Scientist: The target is a flowering-plant autophagy-related protein: MAKSYFKQENDLEKRKAEAARIREKYTDRIPVIVEKAENSDIPSIDKKKYLVPADLTVGQFVYVIRKRIKLSPEKAIFIFVDNVLPPTGAIMSAIYEEKKDEDGFLYVSYSGENTFGW

The starting binder is a nanobody, numbered sequentially along its chain: EVQLVESGGGLVQAGGSLRLFCAASGFTFSNYVMAWLRQAPGKRREWVAYIDSGGFTDYADSVRDRFTISRDNAKNTVSLQMNSLKPEDTAIYFCAADDSSYARYPGDLAEFDHWGQGTQVTVSS

The predicted pose of the binder on its target:
Amino acid sequence: MAKSYFKQENDLEKRKAEAARIREKYTDRIPVIVEKAENSDIPSIDKKKYLVPADLTVGQFVYVIRKRIKLSPEKAIFIFVDNVLPPTGAIMSAIYEEKKDEDGFLYVSYSGENTFGW
Amino acid sequence: EVQLVESGGGLVQAGGSLRLFCAASGFTFSNYVMAWLRQAPGKRREWVAYIDSGGFTDYADSVRDRFTISRDNAKNTVSLQMNSLKPEDTAIYFCAADDSSYARYPGDLAEFDHWGQGTQVTVSS
């Protein structure tokens, strides 16, 4: 199981309460946690917590991550949900409903490689 | 009471520059996402720029490379430097604040908690 710094820093009760508050305030947004995959040398992201419009595609969300890590245009980036690479055309809210954590956040990791590393 | 007060608007010739300011009071400024939005006559309100509490900035494509947003947490102000102004930049410019600690997708206008009354910018040809 991939570790999450957000889960290590915040107990389950706090995470549940925060996700519920965010969903109540922003009813057509989803709360997403973004963290770098272990053993990737891609730049670290400066912000973990994201408000994502329900109709945003995976590809659009990857663009946001690229901008925040200032990734050179020639370098690849991939995102993973539950260790699986979602299609770039998939809708983030559909992924959220299927793959959200018990705490109410969707956990996303990013890597410079298109295979979840071993 | 939370207040956002814009200033610095006015009339300027095309190709000129203006600097807008927004003075904030009544809240813990350093924790807020701050944004500039604008509304031209007969048009919908559109985002221009935002700056989060950590200093990350982003801009609408129509103003990228011409406008610069910055914040001064000691003075509780946010500013917008506008260079190479065009007639299509004519609008009322609003300062807005959001108390979320979350990063947003560029142009996401949902649930800004506080708004100023706006300052008019007019760019003549």
């Amino acid at each position: 199981m991939a570790k999450s710094y957000f889960k290590q820093e915040n107990d389950l009760e706090k995470r549940k309460a925060e996700a519920a508050r965010i969903r109540e305030k922003y009813t057509d947004r989803i709360p997403v946690i973004v963290e770098k995959a272990e053993n990737s040398d891609i730049p670290s992201i400066d912000k973990k917590k994201y408000l994502v419009p329900a109709d945003l595609t995976v590809g659009q969300f990857v663009y946001v991550i690229r901008k925040r890590i200032k990734l050179s245009p020639e370098k690849a980036i991939f995102i993973f949900v539950d260790n699986v690479l979602p299609p770039t055309g998939a809708i983030m809210s559909a992924i959220y409903e299927e793959k959200k954590d018990e705490d109410g956040f969707l956990y996303v990791s990013y890597s410079g490689e298109n295979t979840f590393g071993w | 009471e939370v207040q956002l007060v814009e200033s610095g608007g006015g009339l300027v010739q095309a190709g000129g520059s203006l600097r807008l300011f927004c003075a904030a009071s009544g809240f813990t400024f350093s924790n807020y996402v701050m944004a500039w939005l604008r509304q031209a006559p007969g048009k919908r309100r559109e985002w221009v720029a935002y700056i989060d509490s950590g200093g990350f900035t982003d801009y609408a494509d129509s103003v990228r490379d011409r406008f610069t947003i910055s914040r001064d947490n000691a003075k509780n102000t946010v500013s917008l430097q506008m260079n190479s102004l065009k007639p299509e930049d004519t609008a009322i410019y609003f300062c807005a604040a959001d108390d979320s600690s979350y990063a947003r997708y560029p142009g996401d206008l949902a649930e800004f908690d506080h708004w100023g009354q706006g300052t008019q910018v007019t760019v003549s040809s």

How does it sit?

Colleague: All the structures and binding outcomes here are computed predictions, not measurements. The binder's CDR3 loop lies along a target strand, where its A103 forms backbone hydrogen bonds with target K49 and L51. On either side, binder Y102 and Y105 rest against largely hydrophobic patches, while CDR2 meets the target helix carrying K67 and R68.

Scientist: Binder D108 forms a salt bridge with target R29. Does D108→W make this a better binder?

Colleague: No, it is predicted to be a worse one. The mutant has no reliable placement, so its contacts are unknown, but an indole cannot replace the charge pairing.

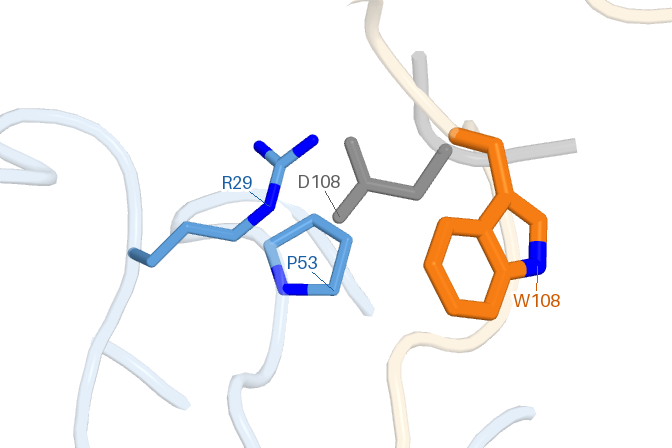
D108→W near target R29 and P53, with the old side chain gray, the new one orange and target residues blue. Throughout, dashed lines are the polar contacts of just the one model drawn; some don't hold up in repeat predictions, and the text doesn't count them.

Scientist: Binder R104 just grazes target Y26 and L51. Is the R104→I mutant worse at binding than the starting design?

Colleague: Yes, it is predicted to be far worse, with no dependable bound arrangement. Such light contacts hardly explain that; perhaps a β-branched side chain distorts the loop.

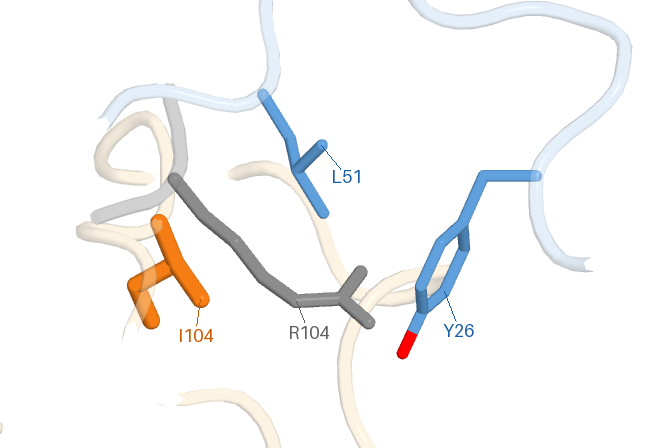
R104→I beside target Y26 and L51.

Scientist: Back at binder D108, the partner of target R29, how would you rate D108→I?

Colleague: Very harmful to binding, going by the prediction. Its position on the target is again uncertain. Both hydrophobic replacements fail, which suggests the negative charge matters.

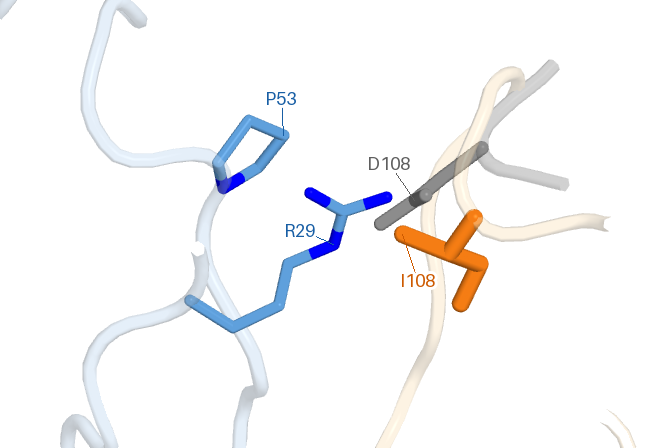
D108→I near target R29 and P53.

Scientist: Binder S101 hydrogen-bonds to target K49 and, through its backbone, to target K47. Tell me if S101→P compromises binding.

Colleague: Yes, predicted binding is compromised, and no convincing complex emerges. Proline lacks an amide hydrogen and restricts the backbone, either of which could upset this stretch.

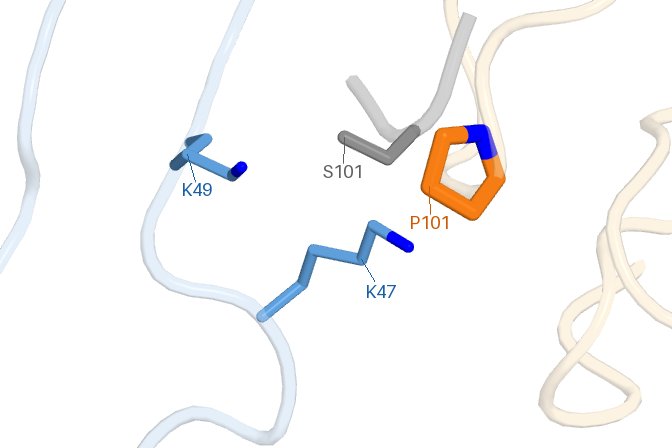
S101→P, laid onto the earlier design's pose, with target K47 and K49.

Scientist: And S101→G, at that same serine by the target lysines: good idea or bad?

Colleague: Good idea: predicted affinity rises, and this becomes the incumbent, the design that subsequent swaps build on. Glycine only brushes target K47 and K49, but binder S100 now rests against target Y26, while binder R104 nears the like-charged target R29. Glycine's flexibility may let the loop settle better overall.

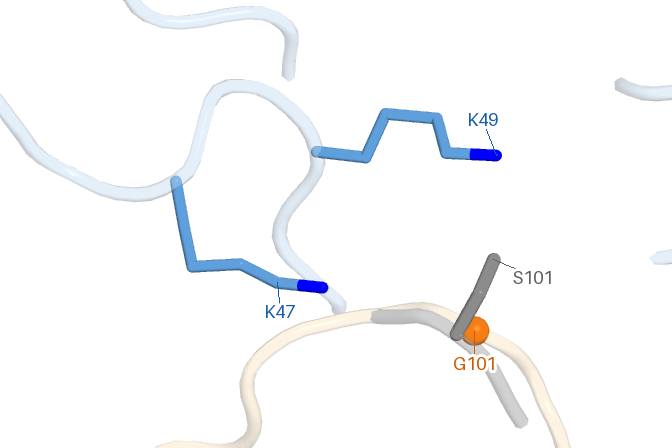
S101→G beside target K47 and K49.

Scientist: Binder Y102 hydrogen-bonds to target E18 and nestles among target I22, K49, Y50, L51 and F105. Does Y102→F improve the binder?

Colleague: No, it makes it a far worse one in the prediction. The binder sits differently, with F102 against target L56 and V64 and its backbone hydrogen-bonded to target R29. The hydroxyl's bond to E18 probably helps anchor the original arrangement.

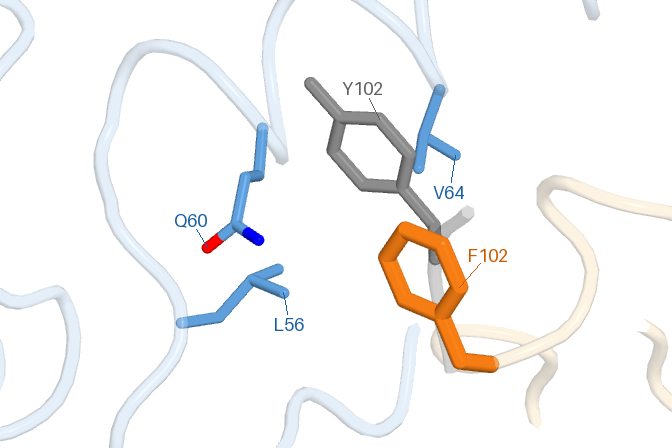
Y102→F, with the old binder laid onto the new pose, near target L56, Q60 and V64.

Scientist: Binder G54, in CDR2, has no consistent contact with the target. Does G54→S bind worse than the incumbent?

Colleague: No, it is predicted to bind better, and the swap is kept. Serine hydrogen-bonds to target D46 and R68 and lies against target D46 and K47. Binder D52 also loses its unfavorable closeness to the like-charged D46. A small hydroxyl side chain seems well suited to this patch of mixed charges.

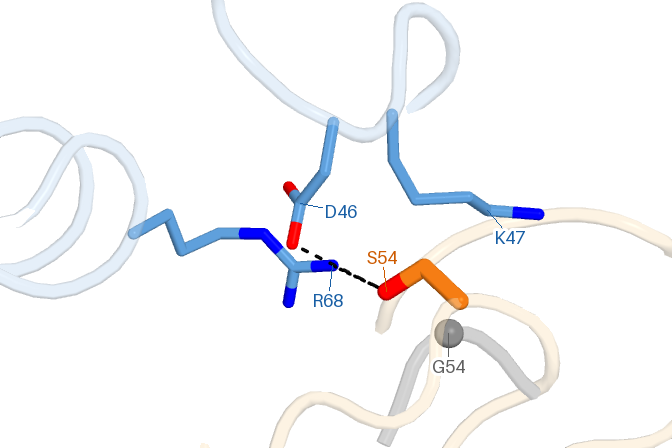
G54→S with target D46, K47 and R68.

Scientist: Binder E111 leans on target Y26. What is your rating of E111→M?

Colleague: Harmful to modelled binding, so glutamate stays. Methionine touches target Y26, T27 and R29, yet the wider contact doesn't pay. An acid may simply suit the surroundings of target K25 and R29 better.

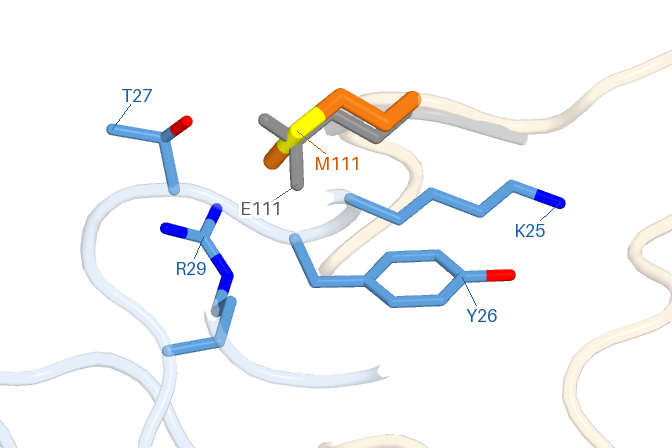
E111→M among target K25, Y26, T27 and R29.

Scientist: Binder L109 makes no lasting contact with the target. Does L109→V compromise binding?

Colleague: It doesn't; it strengthens predicted binding, and joins S101→G and G54→S in the incumbent. Valine has no lasting contact either, so the interface doesn't explain the gain. An effect on the shape of CDR3 is one possibility.

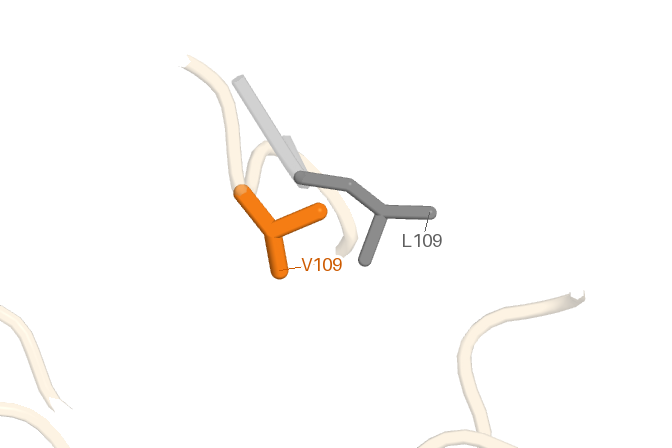
L109→V, with no target residue close enough to draw.

Scientist: Binder A110 lightly brushes target Y26 and R29. Is A110→G a good or bad idea?

Colleague: Neither, really. Computed binding holds about steady, and alanine stays. Glycine's backbone hydrogen-bonds to target R29, and binder D58, P106 and E111 gain contacts with target K67, V64 and T27, respectively. But binder R104 no longer rests on target L51, nor binder D108 on R29, so gains and losses may cancel.

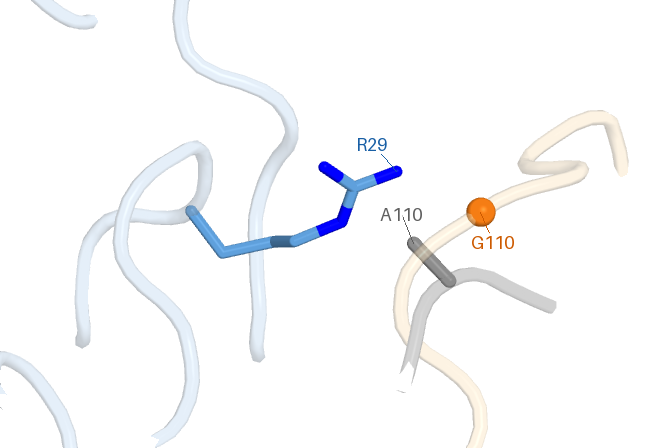
A110→G beside target R29.

Scientist: Binder D58 makes a salt bridge with target K67. Does D58→S give a better binder?

Colleague: No, the prediction is a worse one. Serine keeps no regular hold on the target, and binder D108 loses its contact with target P53. Giving up the charge pair is the likeliest cost.

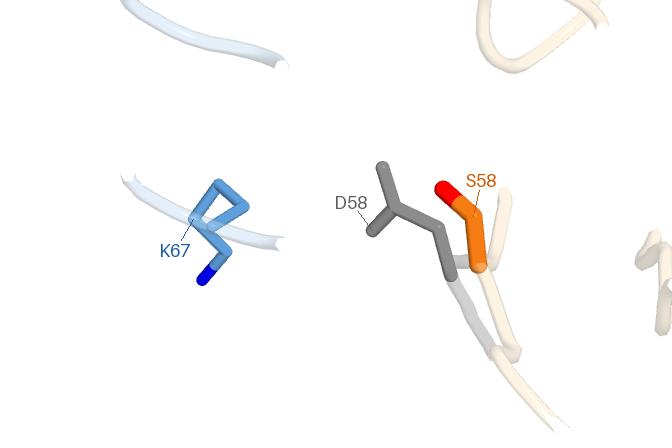
D58→S beside target K67.

Scientist: In the present incumbent, binder Y102 still bonds to target E18 from its hydrophobic pocket. Is Y102→F worse at binding in this background?

Colleague: Yes, far worse, as modelled. The binder again shifts, putting F102 against target L56 and V64 with a backbone bond to target R29. The swaps adopted in between apparently cannot make up for the hydroxyl.

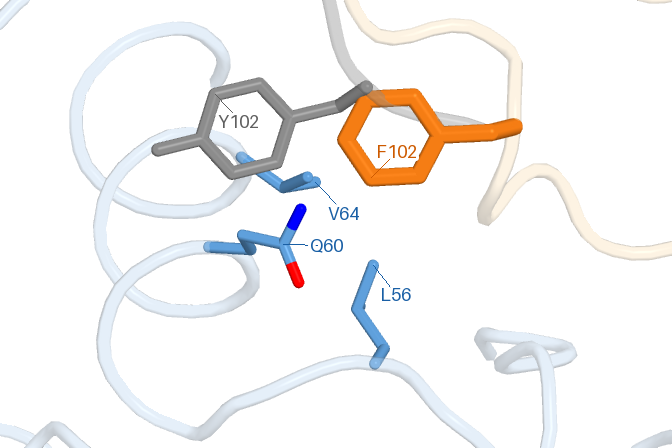
Y102→F near target L56, Q60 and V64, with the old binder overlaid on the new pose.

Scientist: Binder R104 now lies against target Y26 and L51, close to the positive target R29. How does R104→V rate?

Colleague: Very harmful to expected binding. Valine has no stable target contact. Binder E111 gains a salt bridge with R29, but the hydrogen bonds from binder D98 to target Y26 and from binder G101 to target K47 disappear. Together with isoleucine, this suggests arginine's long side chain supports the loop in a way that shorter, β-branched ones cannot.

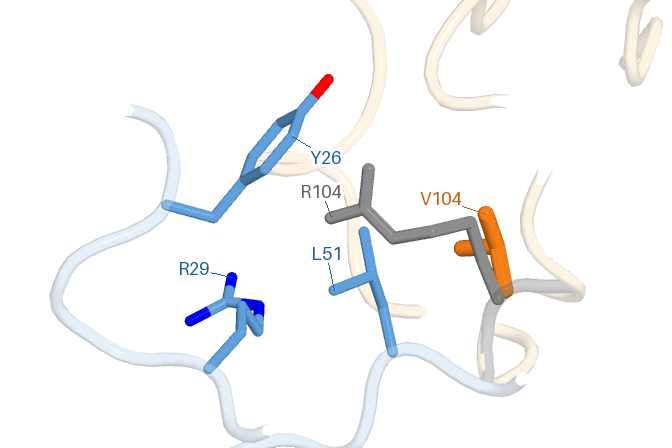
R104→V with target Y26, R29 and L51.

Scientist: Binder G101 has that backbone hydrogen bond to target K47. Tell me whether G101→E compromises binding.

Colleague: Yes, predicted binding is severely compromised. Glutamate keeps the bond and even adds a salt bridge with target K49, but binder S100 comes away from target Y26. With glycine ahead of serine, proline and glutamate, backbone freedom or small size probably matters more here than charge pairing.

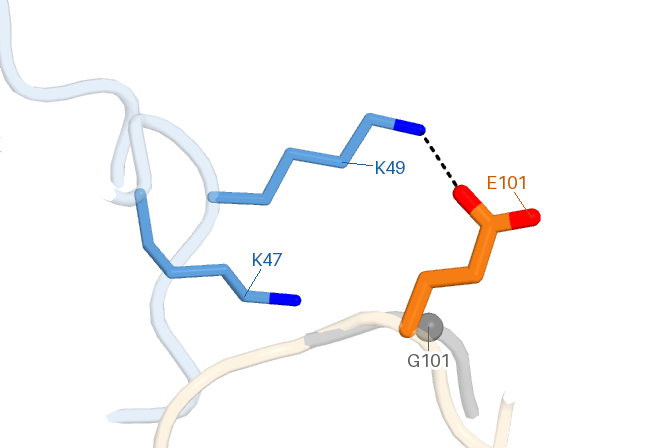
G101→E beside target K47 and K49.

Scientist: The binder's own Y50, in CDR2, only skims target R68. Y50→I: good idea or bad?

Colleague: Bad idea; predicted binding drops, so tyrosine stays. Isoleucine makes no persistent target contact, and binder G101 loses its backbone bond to target K47. The aromatic ring may help brace the binding loops.

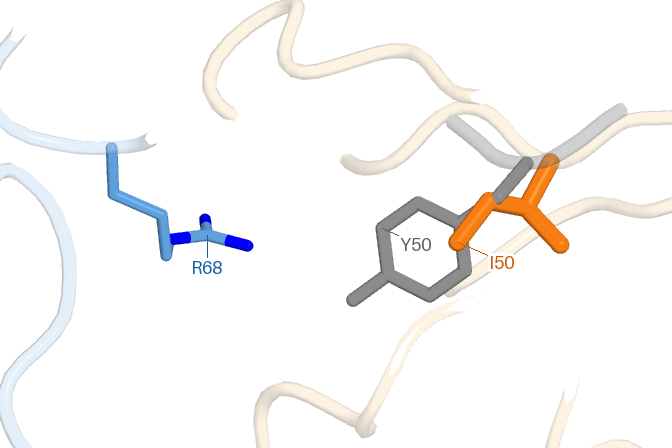
Binder Y50→I near target R68.

Scientist: Which design ranks highest overall?

Colleague: G54→S/S101→G/L109→V, which is predicted to bind far better than the start and has a confidently modelled interface: EVQLVESGGGLVQAGGSLRLFCAASGFTFSNYVMAWLRQAPGKRREWVAYIDSSGFTDYADSVRDRFTISRDNAKNTVSLQMNSLKPEDTAIYFCAADDSGYARYPGDVAEFDHWGQGTQVTVSS

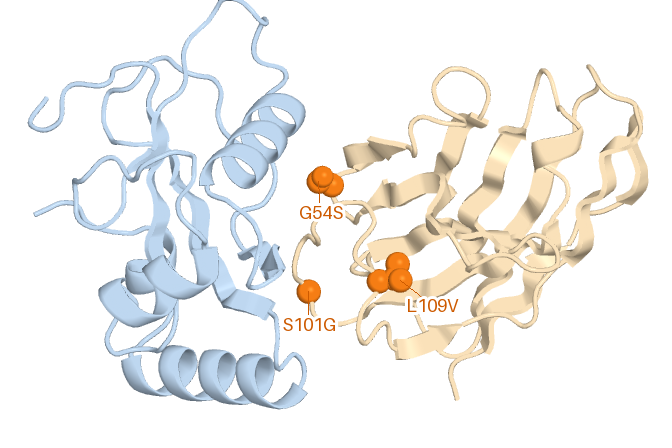
The whole final complex, with the target pale blue, the binder pale orange and G54→S/S101→G/L109→V marked by orange spheres.

Scientist: So what does this target want from a binder?

Colleague: The predictions favor a loop paired with the target's strand through binder A103, with tyrosine at binder 102 filling the neighboring pocket and reaching target E18. Binder Y105 covers target P53, L56 and V64, and binder F56 lies against target K67 and R68, though no swap tests A103, Y105 or F56.

Around that core, the predictions favor acids facing a positive rim: binder D108 for target R29, binder D58 for target K67, and binder E111 near target Y26. Elsewhere on the binder they prefer a small hydrogen-bonding serine at 54, glycine at 101, valine at 109, arginine at 104 and tyrosine at 50, several of which may act through loop shape.

They argue against removing the hydroxyl at 102, neutralizing those acids, putting proline or glutamate at 101, or placing β-branched residues at 104 or 50. Extra contacts alone don't assure better predicted binding, and a residue that scarcely meets the target can still matter.